# Reading a nanobody interface on a copper-binding protein

The target is a copper ion binding protein from Granulicatella, and the sequence shown may be one domain of it. Everything below, structures and outcomes alike, is computed by a structure prediction model and has not been tested in the laboratory.

Target sequence: MIKEFKVEGLKCSGCAKAVENAVSAVEGVEKASVDFEAKKLTVEFLQDKAEEQKIIEAVSKAGYQAELA

The binder is a nanobody, numbered here simply by position along its chain rather than by an antibody scheme.

Starting nanobody: QVQLVESGGGPVEAGGSLRLSCAASGRVDDNYVFAWFRQAPGKEREFLSVLWWSSGLASIADSVKGRFTMSRDPAKITVYLQMNGLKPEDTAVYYCAARDKNIGGPKRSAEEYDDWGQGTQVTVSS

In the starting model, the nanobody sits on a patch of the target running from N21 to K31, with E44, L46 and K49 alongside. Three of the target's acids, E27, E30 and E44, lie here. From the nanobody's CDR2, W52 covers target residues E27, G28 and L46, S54 and S55 hydrogen-bond to E27, L57 rests on E27, and S59 holds L46. From CDR3, P106 touches K31, K107 hydrogen-bonds to S24, V29 and E30, and R108 lies against E30 and L46. This is the first parent sequence.

## 1. L57I

What happens when leucine becomes isoleucine, an equally greasy residue with a different branching pattern? In the parent sequence, L57 rests on the target's E27.

The mutation is predicted to be damaging, so L57 stays. The model does not settle on a confident placement for I57, so its contacts cannot be read. Since greasiness hardly changes, the altered shape is the likelier cause.

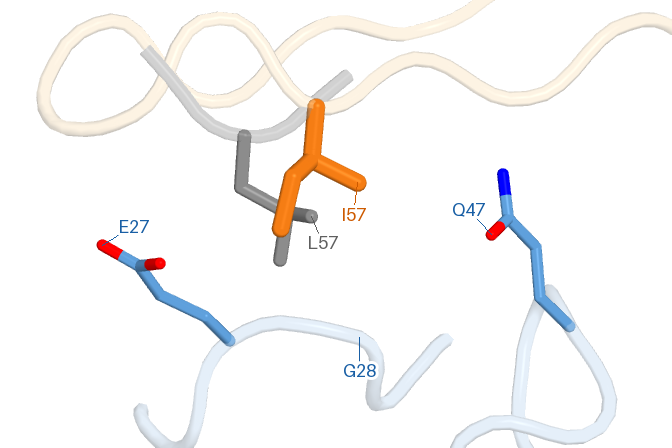
Close-up of L57I, with the old side chain gray, the new one orange, and target residues E27, G28 and Q47 blue. These views use one predicted model apiece and draw its polar contacts as dashes; the text goes by what most predictions agree on, which may be fewer bonds.

## 2. S55L + N102D + G104A + R108E

Can four positions change at once? S55 hydrogen-bonds to the target's E27, and R108 lies against E30 and L46. N102 and G104 only graze the helix around N21, S24 and A25.

Together the mutations are predicted to be damaging, and the parent sequence is kept. No reliable pose emerges. Leucine cannot replace serine's side-chain hydrogen bond, and R108E sets an acid near the acidic E30, so like charges may repel. The mutant cannot show which change matters most.

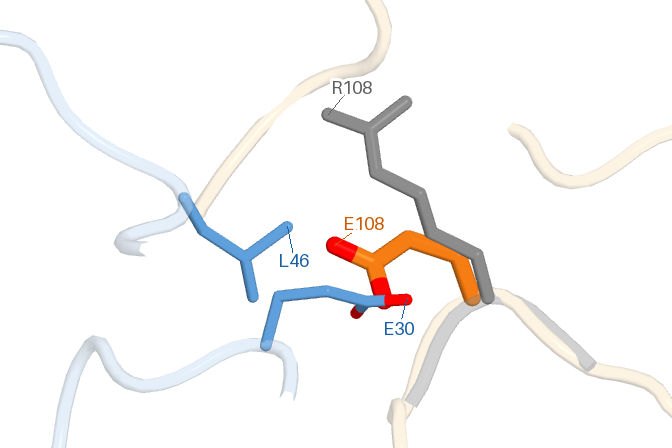
Close-up of R108E, laid onto the earlier design's pose, near target residues E30 and L46.

## 3. L57I + D100R + I103V + P106H

What if L57I returns with three CDR3 mutations? L57 touches the target's E27 and P106 touches K31, while I103 grazes S24 and D100 has no steady contact.

This combination is predicted to be advantageous, and all four mutations carry forward. In the model, I57 now rests on K49, and H106 keeps K31 while adding a hydrogen bond to E44, something proline's side chain cannot offer. K101 gains a salt bridge with E27, N102 settles on A25, and S59 bonds to E30. Some hydrogen bonds from K107 and R108 disappear. L57I was unfavorable alone, so the benefit seems to depend on its companions, though none can be singled out.

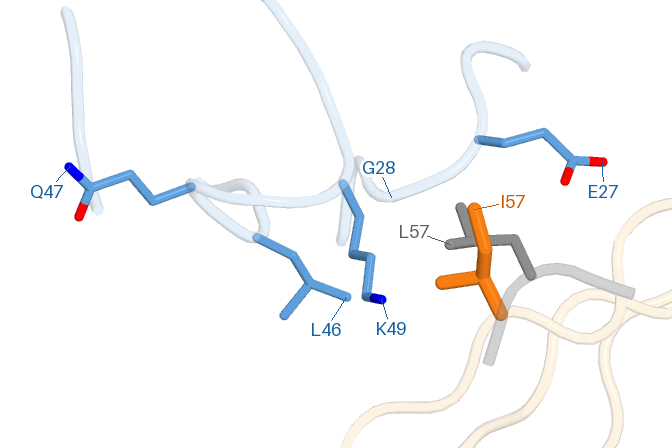
Close-up of L57I in the four-mutation mutant, near target residues E27, G28, L46, Q47 and K49.

## 4. K107R + R108K

Do two neighboring positive residues work equally well when swapped? The side chain of K107 hydrogen-bonds to the target's backbone at S24 and V29, and its own backbone pairs with that of E30. R108 forms a salt bridge with E30.

The swap is predicted to be severely damaging and is dropped. No trustworthy pose remains to compare. Positive charge is preserved at both positions, so charge alone does not seem to be enough; the size and shape of each side chain probably count too.

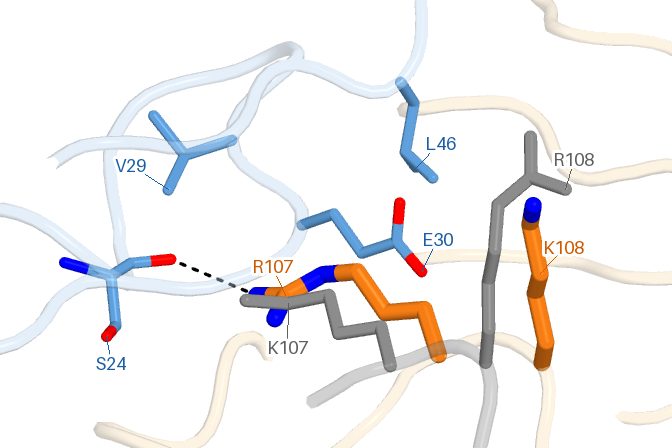
Close-up of K107R and R108K near target residues S24, V29, E30 and L46.

## 5. W52Y + V103Y

Can tyrosine serve at two positions? W52 covers the target's E27, G28 and L46, whereas the small V103 only brushes N21 and S24.

The pair is predicted to be highly damaging, so both original residues remain. The modelled pose is too uncertain to read. Tyrosine is aromatic but smaller than tryptophan, which may leave W52's surface less well covered, while at 103 it adds bulk. The two effects cannot be separated here.

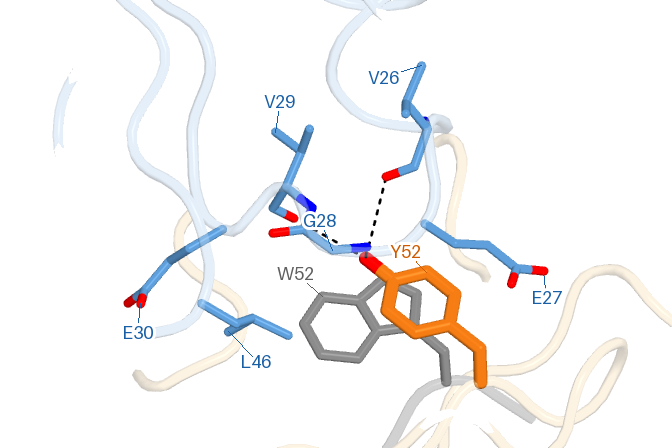
Close-up of W52Y near target residues V26, E27, G28, V29, E30 and L46.

## 6. S54K

What does a long, positively charged side chain do where a small polar one stood? S54 hydrogen-bonds to the target's E27.

The mutation is predicted to be advantageous, and K54 joins the parent sequence. It gives up the hydrogen bond but lies against E27, where opposite charges plausibly help. Nearby, W52 reaches V29, S55 adds a backbone hydrogen bond to E27, and K101 gains a hydrogen bond to the backbone of A25.

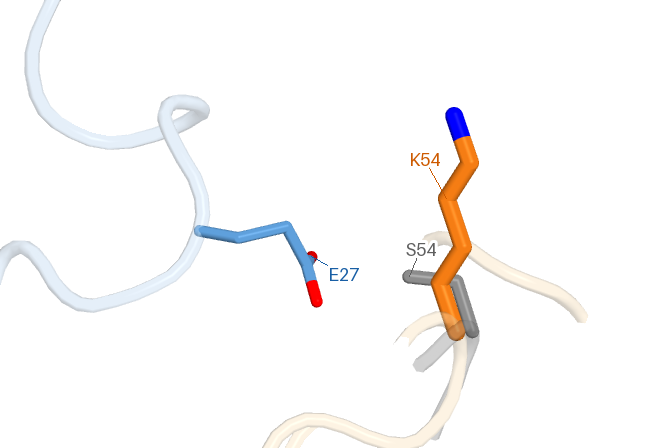
Close-up of S54K near target residue E27.

## 7. K54S + K107R

What if position 54 returns to serine while K107 becomes arginine? K54 lies against the target's E27. K107 bonds to the backbone of S24 and V29 and contacts E30.

This mutant is predicted to be profoundly damaging, leaving K54 and K107 in place. The new contacts are not confidently placed. One mutation removes a positive charge near E27, and the other trades a slim lysine for a bulkier arginine; either could contribute.

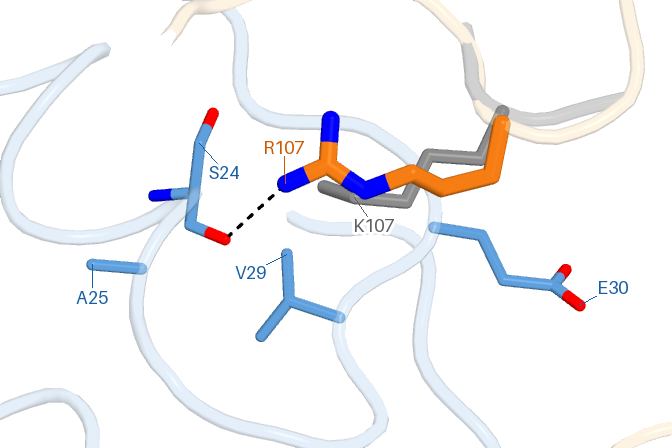
Close-up of K107R near target residues S24, A25, V29 and E30.

## 8. W52Y + A58T + K101S + K107R

How much change can CDR2 and CDR3 absorb together? W52 spans the target's E27 to E30 and L46, and A58 grazes L46. K101 holds A25 and forms a salt bridge with E27, while K107 bonds to S24, V29 and E30.

The set is predicted to be very damaging, and none of it is kept. No dependable pose is available. K101S removes the charge needed for the salt bridge with E27, a plausible part of the loss, but four simultaneous mutations prevent a firm assignment.

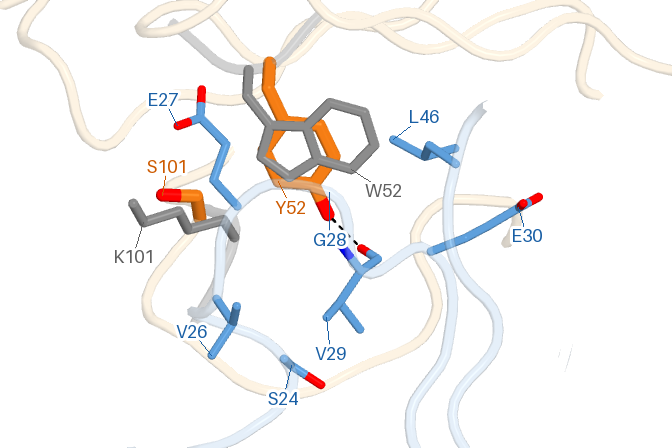
Close-up of W52Y and K101S near target residues S24, V26, E27, G28, V29, E30 and L46.

## 9. N102R

Could a long, charged residue replace N102, which sits on the target's small A25?

The change is predicted to be heavily damaging, so asparagine stays. R102 has no confident placement. Arginine is much larger than asparagine, and the likely problem is fitting it beside the helix at A25.

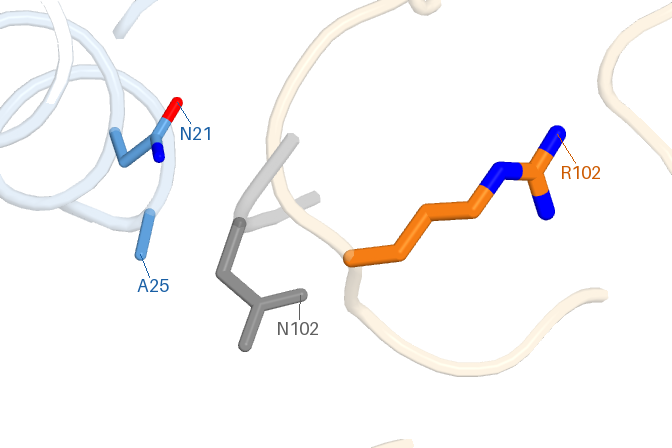
Close-up of N102R near target residues N21 and A25.

## 10. G104Y

What happens when a residue with no side chain gains a large aromatic one? G104 meets the target through its backbone, which hydrogen-bonds to N21.

This mutation is predicted to be extremely damaging, and glycine remains. The pose becomes unreliable. Tyrosine's bulk probably does not fit where glycine brings the loop close to N21.

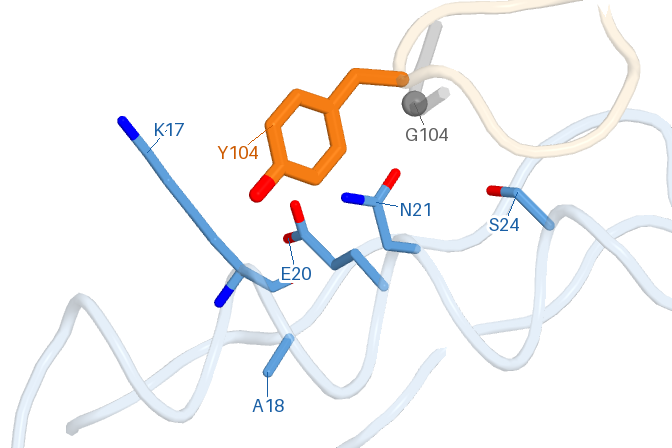
Close-up of G104Y near target residues K17, A18, E20, N21 and S24.

## 11. D29S + A58T

Do mutations at the edge matter? D29, in CDR1, has no steady target contact, and A58 only grazes the target's L46.

Together they are predicted to be advantageous, and S29 and T58 enter the parent sequence. Yet their listed contacts do not change: S29 still touches nothing steadily, and T58 still only grazes L46. The contacts do not explain the gain, and the pair does not reveal which mutation supplies it.

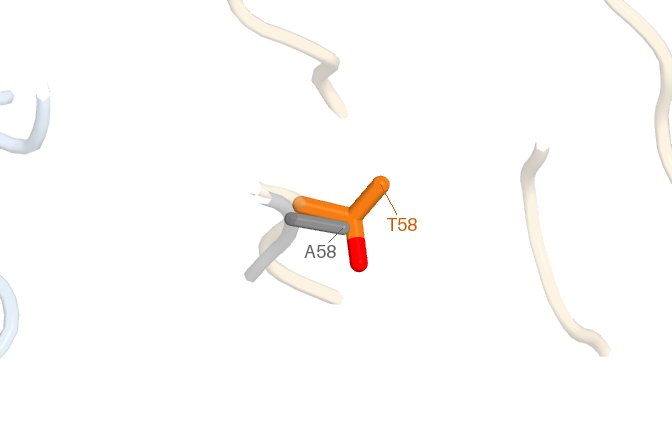
Close-up of A58T, where no target residue is close enough to be drawn.

## 12. K101R

Is arginine a fair substitute for lysine at 101? K101 hydrogen-bonds to the backbone of the target's A25, rests on that residue, and forms a salt bridge with E27.

The substitution is predicted to be damaging, so K101 stays. R101 keeps both contacts with A25 and lies against E27, but the salt bridge is gone. That loss is the likeliest reason: a positive charge is still present, but in a bulkier side chain that appears to pair less well with E27.

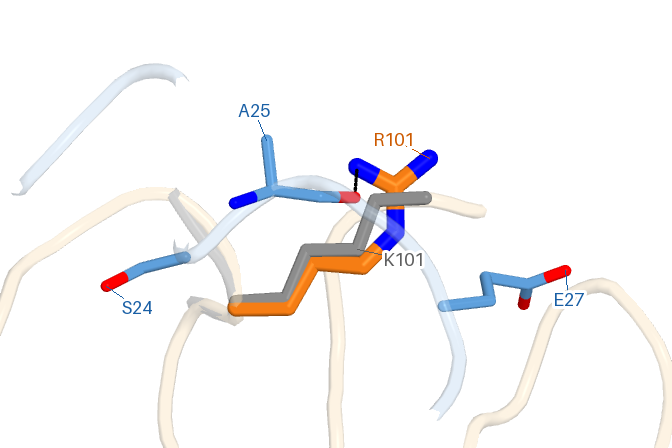
Close-up of K101R near target residues S24, A25 and E27.

## 13. R108A

What does R108 contribute? Its side chain lies against the target's E30 and forms a salt bridge with it; alanine trims nearly all of that away.

The mutation is predicted to be gravely damaging, and arginine is retained. The model offers no confident pose for A108. Alanine has neither the charge nor the length to replace the contact with E30, which probably accounts for the loss.

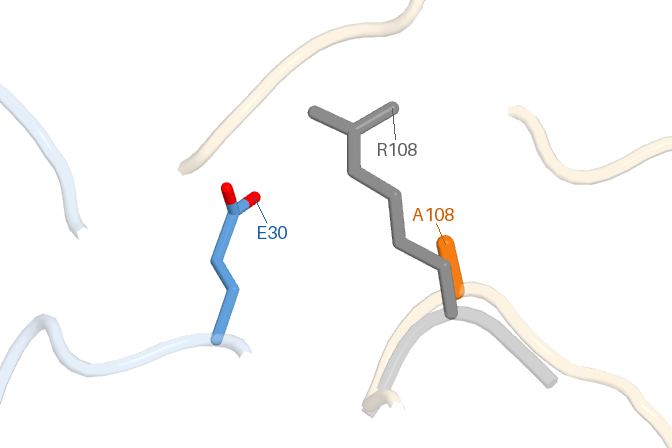
Close-up of R108A near target residue E30.

## 14. T58H + N102Q + V103F + R108S

Can larger residues at three positions accompany a smaller one at 108? T58 grazes the target's L46, N102 rests on A25, V103 brushes N21 and S24, and R108 pairs with E30.

The group is predicted to be strongly damaging, and the parent sequence is unchanged. No contacts can be read with confidence. R108S removes the charge opposite E30, a likely contributor, but the other three mutations may add to the harm.

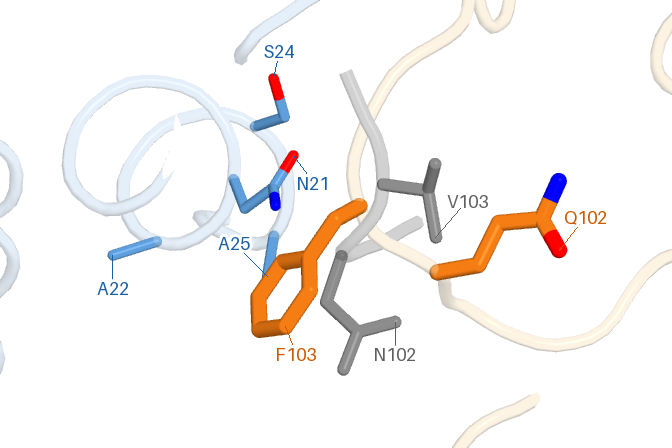
Close-up of V103F and N102Q near target residues N21, A22, S24 and A25.

## 15. S59Q + N102H + G105F + R108H

What if histidine takes over at 102 and 108 while S59 and G105 grow? S59 hydrogen-bonds to the target's E30 and rests on L46. N102 sits on A25, G105 skims E30 and K31, and R108 forms its salt bridge with E30.

The combination is predicted to be acutely damaging and goes no further. Its pose is unresolved. Every mutation but R108H adds bulk at a close-packed point, and histidine is shorter than arginine and usually less charged. Their shares cannot be divided.

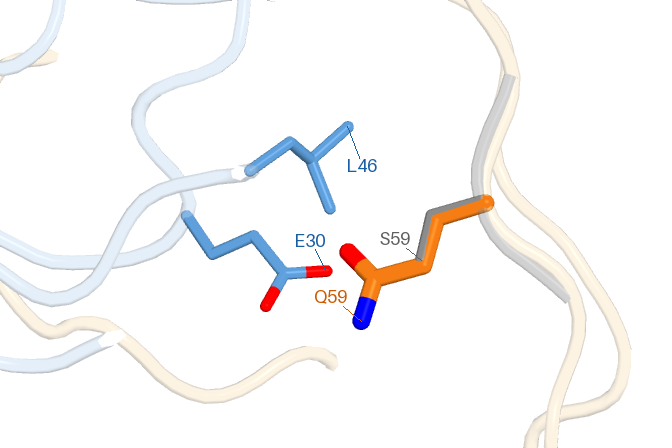
Close-up of S59Q, laid onto the earlier design's pose, near target residues E30 and L46.

## 16. R108Y

Could an aromatic ring do the work of R108 against the target's E30?

Tyrosine here is predicted to be massively damaging, so R108 remains. Y108 is not placed with confidence. It is large, but it lacks the positive charge that pairs with E30, and that is the likely shortfall.

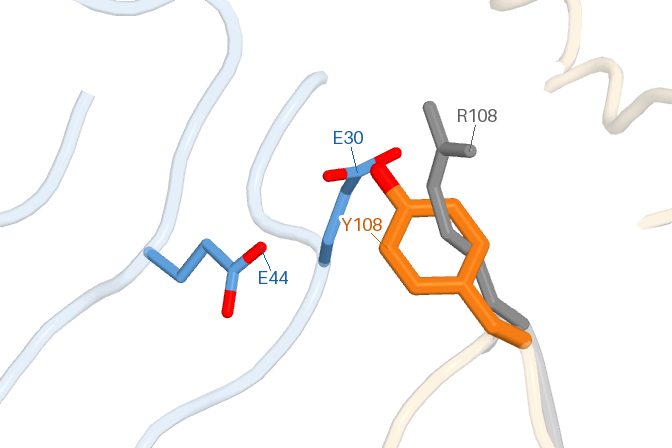
Close-up of R108Y, laid onto the earlier design's pose, near target residues E30 and E44.

## 17. N102Y

Can a tyrosine take N102's place on the target's A25?

It is predicted to be severely damaging, and N102 is kept. This time the contact survives: Y102 still rests on A25. However, R108 no longer lies against E30. Tyrosine's extra size may disturb the neighboring fit, so keeping the local contact is not enough.

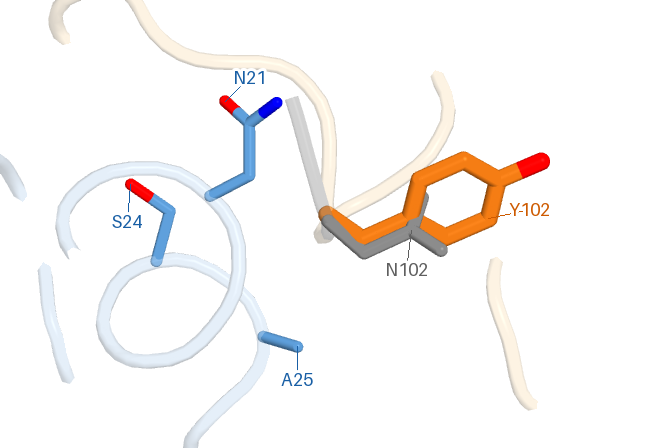
Close-up of N102Y near target residues N21, S24 and A25.

## 18. K107R

What does arginine do at 107 on its own? K107 hydrogen-bonds to the target's backbone at S24 and V29, pairs backbone to backbone with E30, and lies against E30.

The single mutation is predicted to be drastically damaging, leaving lysine in place. R107 keeps S24 and E30 but loses the hydrogen bond to V29. N102 also lets go of A25, and R108 no longer rests on E30. Arginine's larger head group probably fits this spot less well, though both residues are positive.

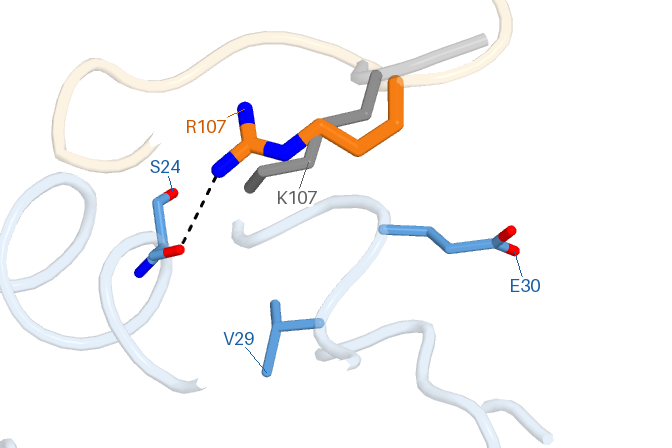
Close-up of K107R near target residues S24, V29 and E30.

## What this target wants from a binder

The best design is the parent sequence left after the last mutant. It differs from the start by D29S, S54K, L57I, A58T, D100R, I103V and P106H, and is predicted to be far better, with moderate confidence in its modelled interface.

Final nanobody: QVQLVESGGGPVEAGGSLRLSCAASGRVSDNYVFAWFRQAPGKEREFLSVLWWKSGITSIADSVKGRFTMSRDPAKITVYLQMNGLKPEDTAVYYCAARRKNVGGHKRSAEEYDDWGQGTQVTVSS

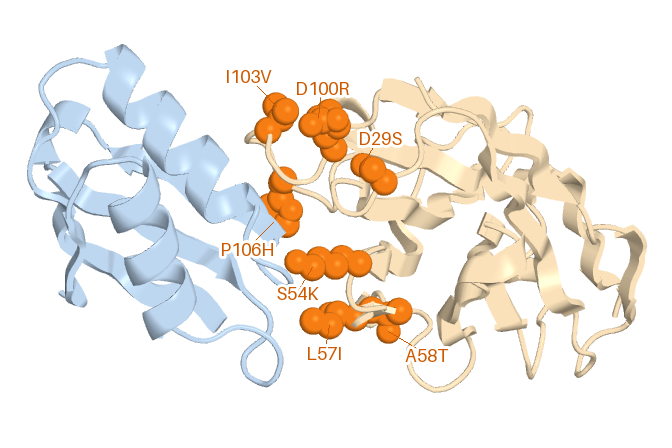
The whole final complex, with the target pale blue, the binder pale orange, and the side chains that differ from the start shown as orange spheres.

The predictions favor a CDR3 that matches particular positive side chains to this acidic patch. At 107 they favor lysine, which reaches the target's S24, V29 and E30; arginine fails there even alone. At 108 they favor arginine against E30: alanine and tyrosine each fail alone, and every other replacement fails in company. At 101, lysine is preferred for its salt bridge with E27, and arginine falls short. Positive charge helps, but the residue carrying it matters.

Near the target's N21, S24 and A25, the predictions favor compact residues: asparagine at 102 and glycine at 104. Arginine or tyrosine at 102, and tyrosine at 104, are each best avoided. Bulky aromatics at 103 and 105 also look risky, but were only tried in groups.

In CDR2, W52 offers broad cover over E27, G28, E30 and L46, while S55 and S59 supply small polar contacts to E27 and E30. Their replacements always came with others, so the case for keeping them is softer. K54 helps when introduced alone, though it has no listed contact in the final model, so its benefit may be indirect. I57 and H106 belong to a successful group, and I57 did poorly without it. The safest reading is to keep acids away from E27, E30 and E44, keep bulk away from the helix, and judge a mutation in the sequence that surrounds it.